The binder covers a surface of a Phaeobacter toxin where helices, bearing both acidic and hydrophobic side chains, meet a short, leucine-rich strand.

Target sequence: MGQPDPLSLYLTPKAQSDLEEVWLYSVRTWGREQADLYLDTLEQVFETLCYLPELAREYTEISPAVRMHQTGQHVVIYQAQADHLAVIRILGVRQNWRGVIRALDA

Starting nanobody: EVQLQASGGGFVQPGGSLRLSCAASGYTFSIYSMGWFRQAPGKEREFVSAISRSRGGDTYYADSVKGRFTISRDNSKNTVYLQMNSLRAEDTATYYCAPLFIRSGRILLVGIDYWGQGTQVTVSS

All structures and binding outcomes here are computed estimates, and none has been measured. Numbering runs sequentially along each chain rather than by an antibody scheme. Every substitution is in the binder, and each variant is compared with the baseline, the best design so far.

## Positions 102, 104 and 109

Q: In CDR3, Ile102, Ser104 and Leu109 only graze target Glu43, Glu47 and Leu9, respectively. Do Ile102→Lys, Ser104→Glu and Leu109→Asn together sacrifice binding strength?

A: Yes, predicted strength falls sharply, and no reliable pose emerges. Such light contacts do not explain the loss.

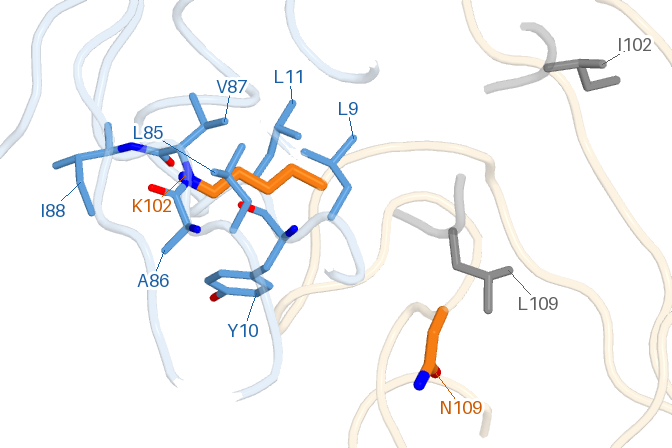
Ile102→Lys and Leu109→Asn are overlaid on the earlier pose near target Leu9, Tyr10 and Leu11, with old side chains gray, new ones orange and target residues blue. Here and below, any dashes link polar atoms that lie close in one sampled model; the discussion ignores those that don't recur across predictions.

## Phe101→Gly

Q: CDR3's Phe101 rests against target Leu9, Leu19, Glu43 and Phe46. Before we order Phe101→Gly, does it hurt binding?

A: Yes, predicted binding suffers badly. The binder finds no convincing placement, probably because glycine leaves a hydrophobic patch unfilled.

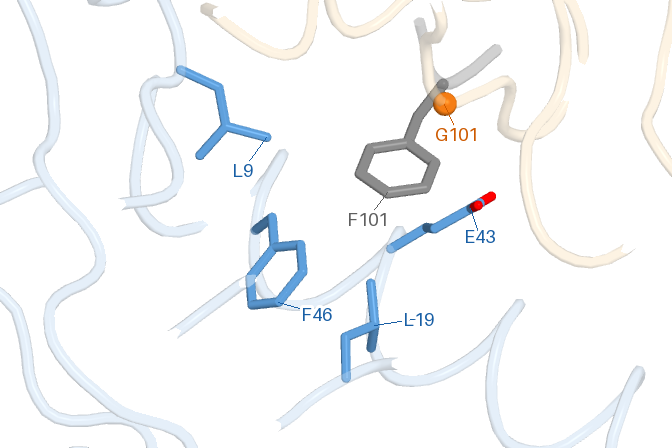
Phe101→Gly is shown with target Leu9, Leu19, Glu43 and Phe46.

## Tyr32→Lys

Q: CDR1's Tyr32 brushes target Leu11, Gln16 and Leu19. Does Tyr32→Lys give better affinity than the baseline?

A: No, predicted affinity is poorer, and the pose is uncertain. A ring may suit these leucines better than a charge does.

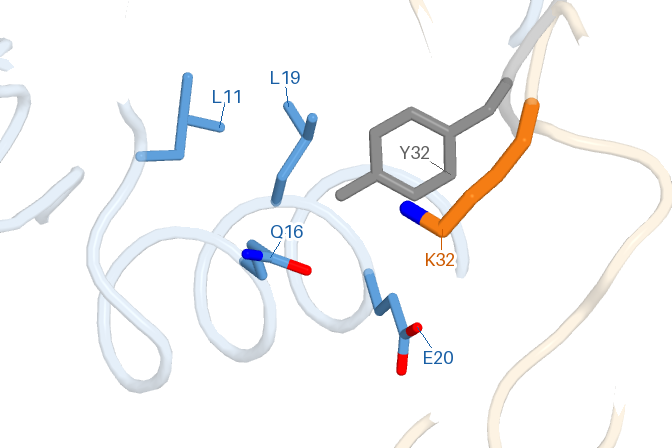
Tyr32→Lys is shown with target Leu11, Gln16 and Leu19.

## Thr28→Ile

Q: CDR1's Thr28 touches and hydrogen-bonds to target Glu20. Would one anticipate weaker binding from Thr28→Ile?

A: No, better binding is predicted, and this becomes the baseline. Ile28 holds target Glu20 through a backbone hydrogen bond and also reaches Trp23 and Leu24. That hydrophobic contact probably outweighs losses elsewhere, including binder Arg53's salt bridge to target Asp36.

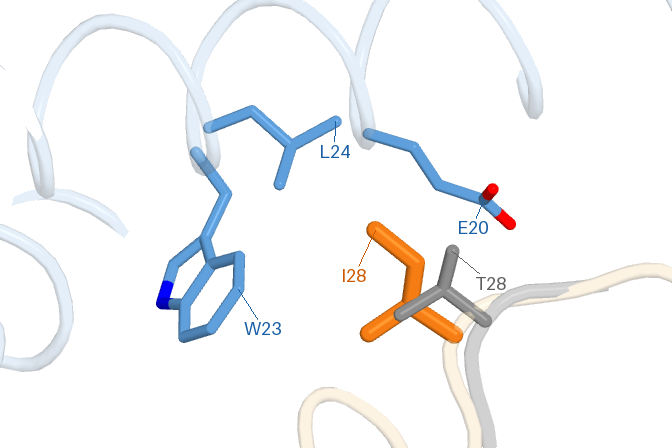
Thr28→Ile is shown with target Glu20, Trp23 and Leu24.

## Val110→Pro

Q: CDR3's Val110 leans on target Leu11. Does Val110→Pro do anything to binding?

A: Not really, the prediction is neutral, so valine stays. Proline keeps the contact and adds a backbone hydrogen bond with Leu11, perhaps offset by binder Arg103 losing its salt bridge to target Glu47.

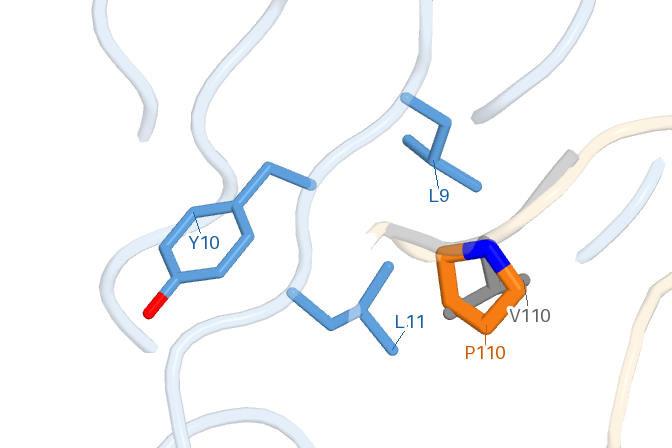
Val110→Pro is shown with target Leu9, Tyr10 and Leu11.

## Asp113→Asn

Q: CDR3's Asp113 skims target Tyr10. Does Asp113→Asn sacrifice strength?

A: No, predicted strength is preserved, and the baseline stands. Asparagine makes no lasting contact, suggesting that the charge contributes little.

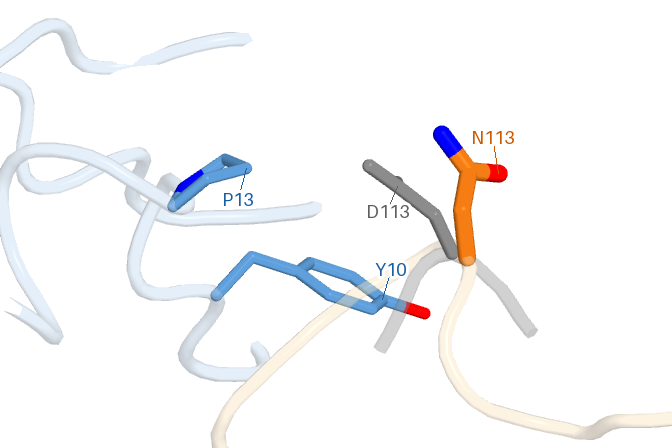
Asp113→Asn is shown with target Tyr10 and Pro13.

## Val110→Ile

Q: Val110 still lies against target Leu11. Does Val110→Ile hurt binding?

A: No, it is essentially neutral in the prediction and is not kept. Isoleucine meets the same leucine, apparently gaining nothing from its extra carbon.

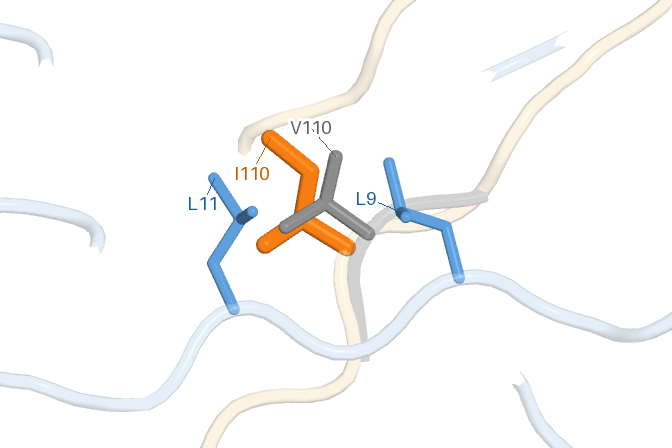
Val110→Ile is shown with target Leu9 and Leu11.

## Positions 31, 32 and 103

Q: CDR1's Ile31 contacts target Glu20, Trp23 and Leu39, and Tyr32 now rests on target Leu19. CDR3's Arg103 lies along target Glu43 and Gln44 and salt-bridges Glu47. Do Ile31→Val, Tyr32→Lys and Arg103→Thr give better affinity?

A: No, predicted affinity is poorer. Val31 loses target Glu20, Lys32 leaves target Leu19, and Thr103 trades the salt bridge for a hydrogen bond. Binder Ile28 also releases Glu20. Tyr32→Lys is unfavorable alone, so it probably contributes.

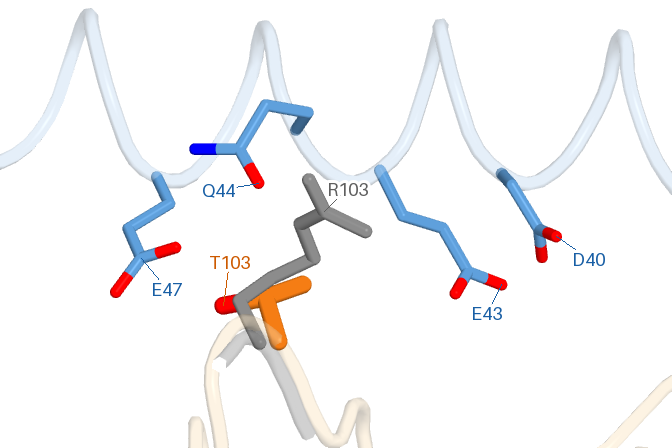
Arg103→Thr is shown with target Glu43, Gln44 and Glu47.

## Ser30→Trp

Q: CDR1's Ser30 just reaches target Trp23. Would one anticipate weaker binding from Ser30→Trp?

A: Yes, weaker binding is predicted. The new ring does settle against Trp23, so the contacts leave this loss unexplained.

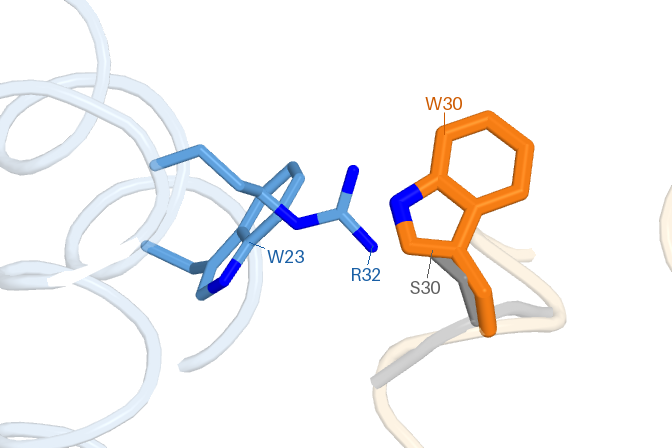
Ser30→Trp is shown with target Trp23 and Arg32.

## Positions 32, 103 and 108

Q: Tyr32 meets target Leu19, Arg103 pairs with target Glu47, and CDR3's Leu108 contacts target Leu9 and Glu47. Do Tyr32→Glu, Arg103→Leu and Leu108→Asp do anything to binding?

A: Yes, they greatly weaken predicted binding, leaving no trustworthy pose. Adding acids and removing a positive charge plausibly brings repulsion from this acidic surface.

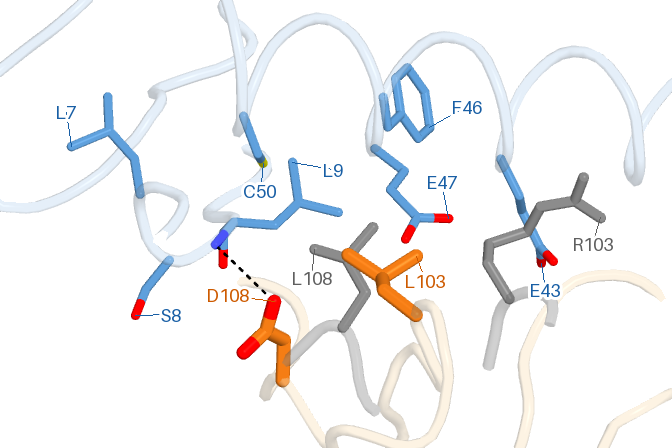
Arg103→Leu and Leu108→Asp are shown with target Leu9, Glu43, Phe46 and Glu47.

## Phe101→Arg

Q: Phe101 nestles among target Leu9, Leu11, Leu19, Glu43 and Phe46. Does Phe101→Arg sacrifice strength?

A: Yes, a great deal of predicted strength, and the pose is unresolved. Despite the nearby glutamate, this site seems to need hydrophobic bulk, which neither arginine nor glycine supplies.

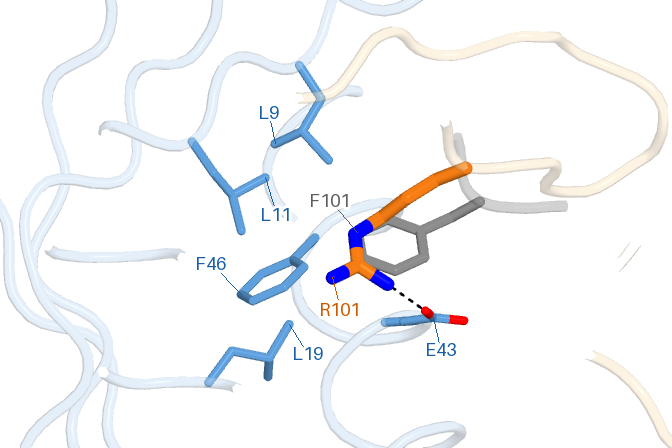
Phe101→Arg is shown with target Leu9, Leu11, Leu19 and Phe46.

## Ile112→Leu

Q: CDR3's Ile112 grazes target Tyr10. Before we order Ile112→Leu, does it hurt binding?

A: No, predicted binding is essentially unchanged, and isoleucine stays. Leucine touches Tyr10 just as lightly, as befits a similar side chain.

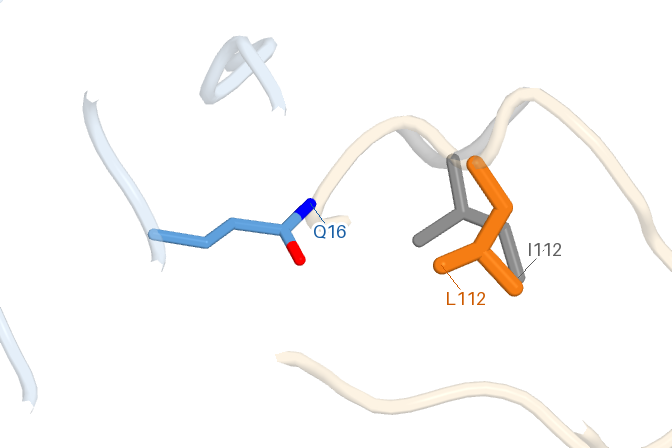
Ile112→Leu is shown with target Gln16.

## Tyr32→Glu

Q: Tyr32 sits against target Leu19. Does Tyr32→Glu alone improve affinity?

A: No, predicted affinity is far poorer, with no dependable pose. Losing the ring probably costs packing, and target Glu20 may repel the new acid.

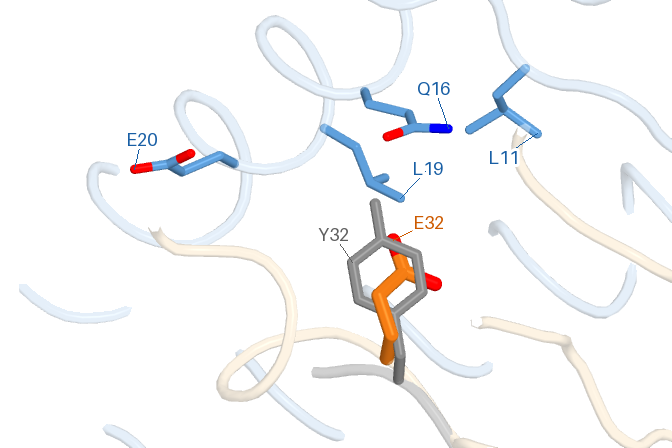
Tyr32→Glu is shown with target Gln16, Leu19 and Glu20.

## Val110→Thr

Q: Given Val110's contact with target Leu11, would one anticipate weaker binding from Val110→Thr?

A: No, comparable binding is predicted, and the baseline holds. Threonine only skims target Leu9, Tyr10 and Leu11, so close packing here seems dispensable.

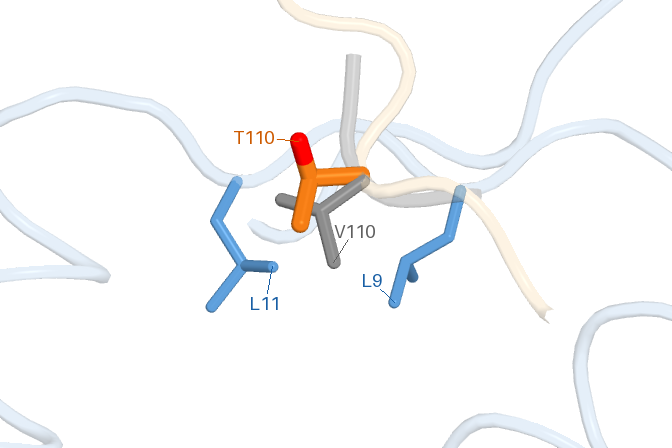
Val110→Thr is shown with target Leu9 and Leu11.

## Arg106→Ser

Q: CDR3's Arg106 hydrogen-bonds to target Tyr51. Does Arg106→Ser change binding at all?

A: Not really, the computed effect is neutral, and arginine stays. Serine also bonds to Tyr51, suggesting that neither length nor charge is needed.

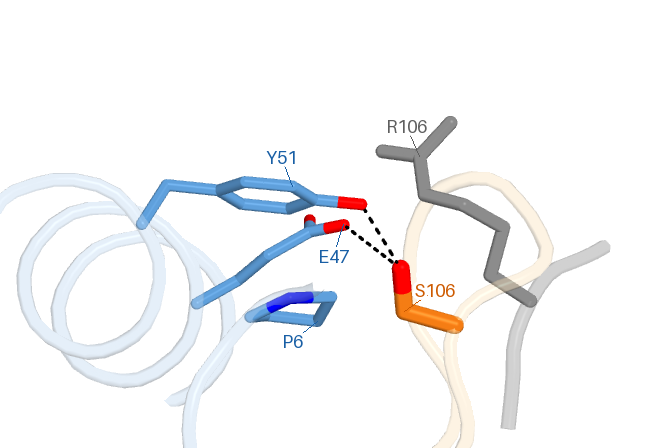
Arg106→Ser is shown with target Pro6, Glu47 and Tyr51.

## Tyr32→Asp

Q: Tyr32 still leans on target Leu19. Does Tyr32→Asp sacrifice strength?

A: Yes, predicted strength drops steeply, and no clear pose forms. As with glutamate, an acid near target Glu20 probably compounds the loss of the ring.

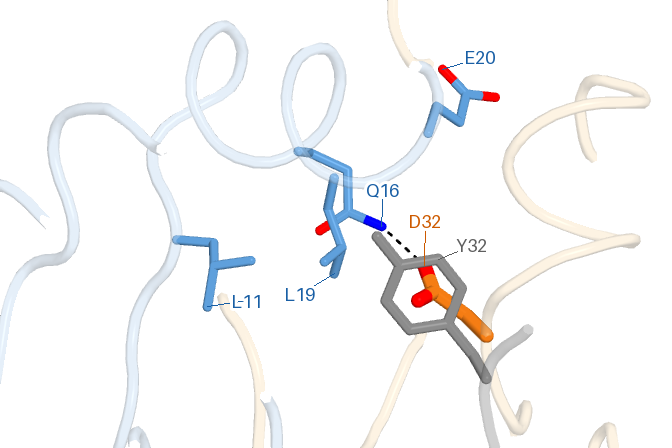
Tyr32→Asp is shown with target Gln16, Leu19 and Glu20.

## Leu109→Trp

Q: Leu109 only brushes target Leu9. Does Leu109→Trp hurt binding?

A: No, it is predicted to help, and it joins the baseline. Tryptophan covers target Leu9 and Leu11, taking over contacts from binder Phe101 and Val110, while binder Arg103 gains a hydrogen bond to target Asp40's backbone. Either the packing or a resettled loop could explain the gain.

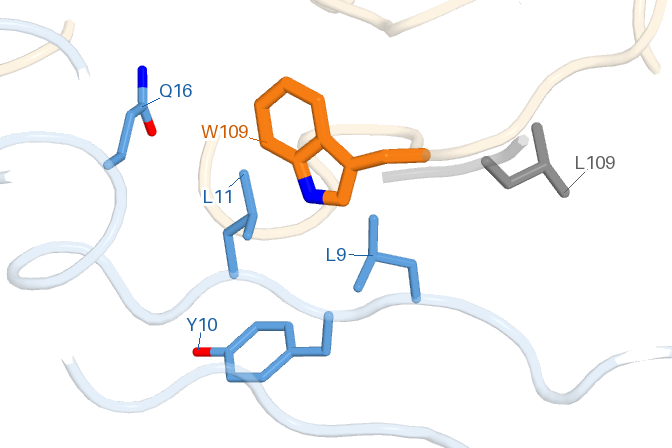
Leu109→Trp is shown with target Leu9, Tyr10 and Leu11.

## Positions 28, 32 and 113

Q: Ile28 contacts target Glu20, Trp23 and Leu24. Tyr32 now hydrogen-bonds to target Gln16 and Glu20, and Asp113 to target Tyr10. Do Ile28→Asn, Tyr32→His and Asp113→Tyr give better affinity?

A: No, predicted affinity is far poorer. Tyr113 rests on target Tyr10, but Asn28 merely grazes target Trp23 and His32 makes no stable contact. A loosened CDR1 is the likely cause.

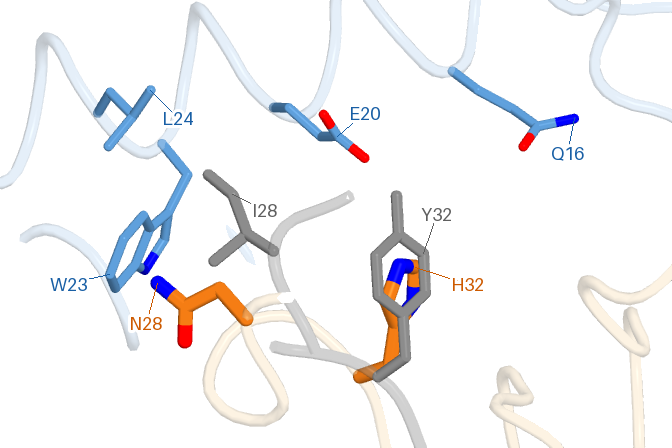
Ile28→Asn and Tyr32→His are shown with target Gln16, Glu20, Trp23 and Leu24.

## Positions 103, 109 and 110

Q: Arg103 engages target Asp40, Glu43, Gln44 and Glu47, Trp109 covers target Leu9 and Leu11, and Val110 now lacks a steady partner. Would one anticipate weaker binding from Arg103→Lys, Trp109→Gly and Val110→Pro?

A: No, better binding is predicted, and all three are kept. Lys103 retains arginine's contacts except the salt bridge, while Gly109 and Pro110 skim target Ser8 and Leu9. Binder Ile31 and Phe101 regain target Leu19 and Leu9, respectively, and binder Ser104 hydrogen-bonds to target Glu47. The loop may seat better even without tryptophan, though no single substitution can take the credit.

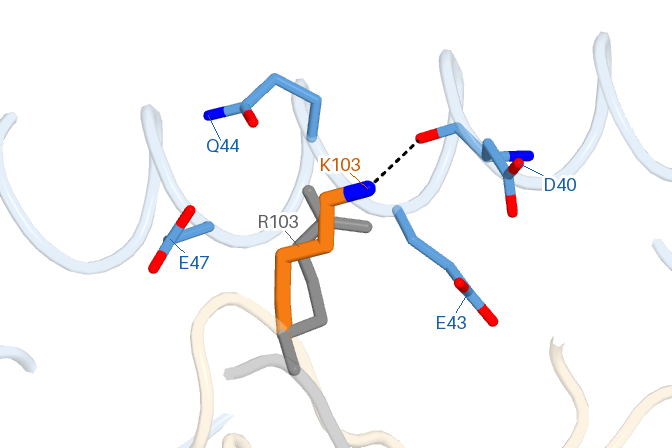
Arg103→Lys is shown with target Asp40, Glu43, Gln44 and Glu47.

## What this target wants

That variant is the best overall, with far better predicted binding than the start. It carries Thr28→Ile, Arg103→Lys, Leu109→Gly and Val110→Pro.

Final sequence: EVQLQASGGGFVQPGGSLRLSCAASGYIFSIYSMGWFRQAPGKEREFVSAISRSRGGDTYYADSVKGRFTISRDNSKNTVYLQMNSLRAEDTATYYCAPLFIKSGRILGPGIDYWGQGTQVTVSS

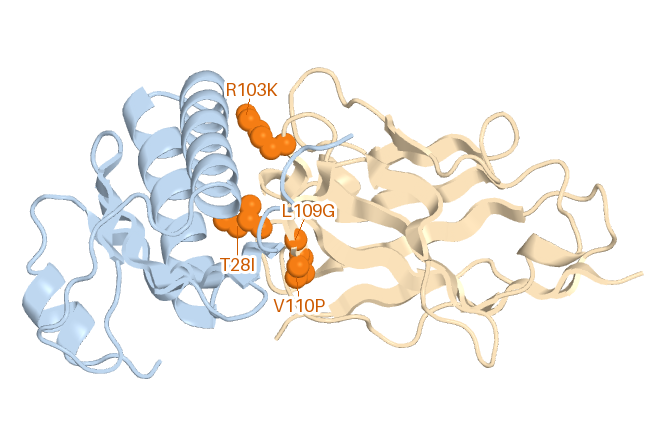
The final complex shows the target in pale blue, the binder in pale orange and side chains that differ from the start as orange spheres.

The predictions favor a hydrophobic center: an aromatic ring at binder position 101 against target Leu9, Leu11, Leu19 and Phe46, and isoleucine at 28 against target Trp23 and Leu24. Binder Ile31 and Leu108 extend this packing, with Leu108 also pairing backbone to backbone with target Leu9, though neither is tested alone. Tyrosine is preferred at binder position 32.

Beside that center, the favored design meets acids with positive or polar side chains. Binder Arg53 salt-bridges target Asp40 and Glu43, while binder Lys103 and Ser104 reach target Glu47. Binder positions 106, 110, 112 and 113 tolerate the single substitutions tried, and the best residue at 109 seems to depend on the surrounding loop.

The predictions argue against emptying or charging binder position 101, placing tryptophan at 30, or putting a charge at 32, especially a negative one.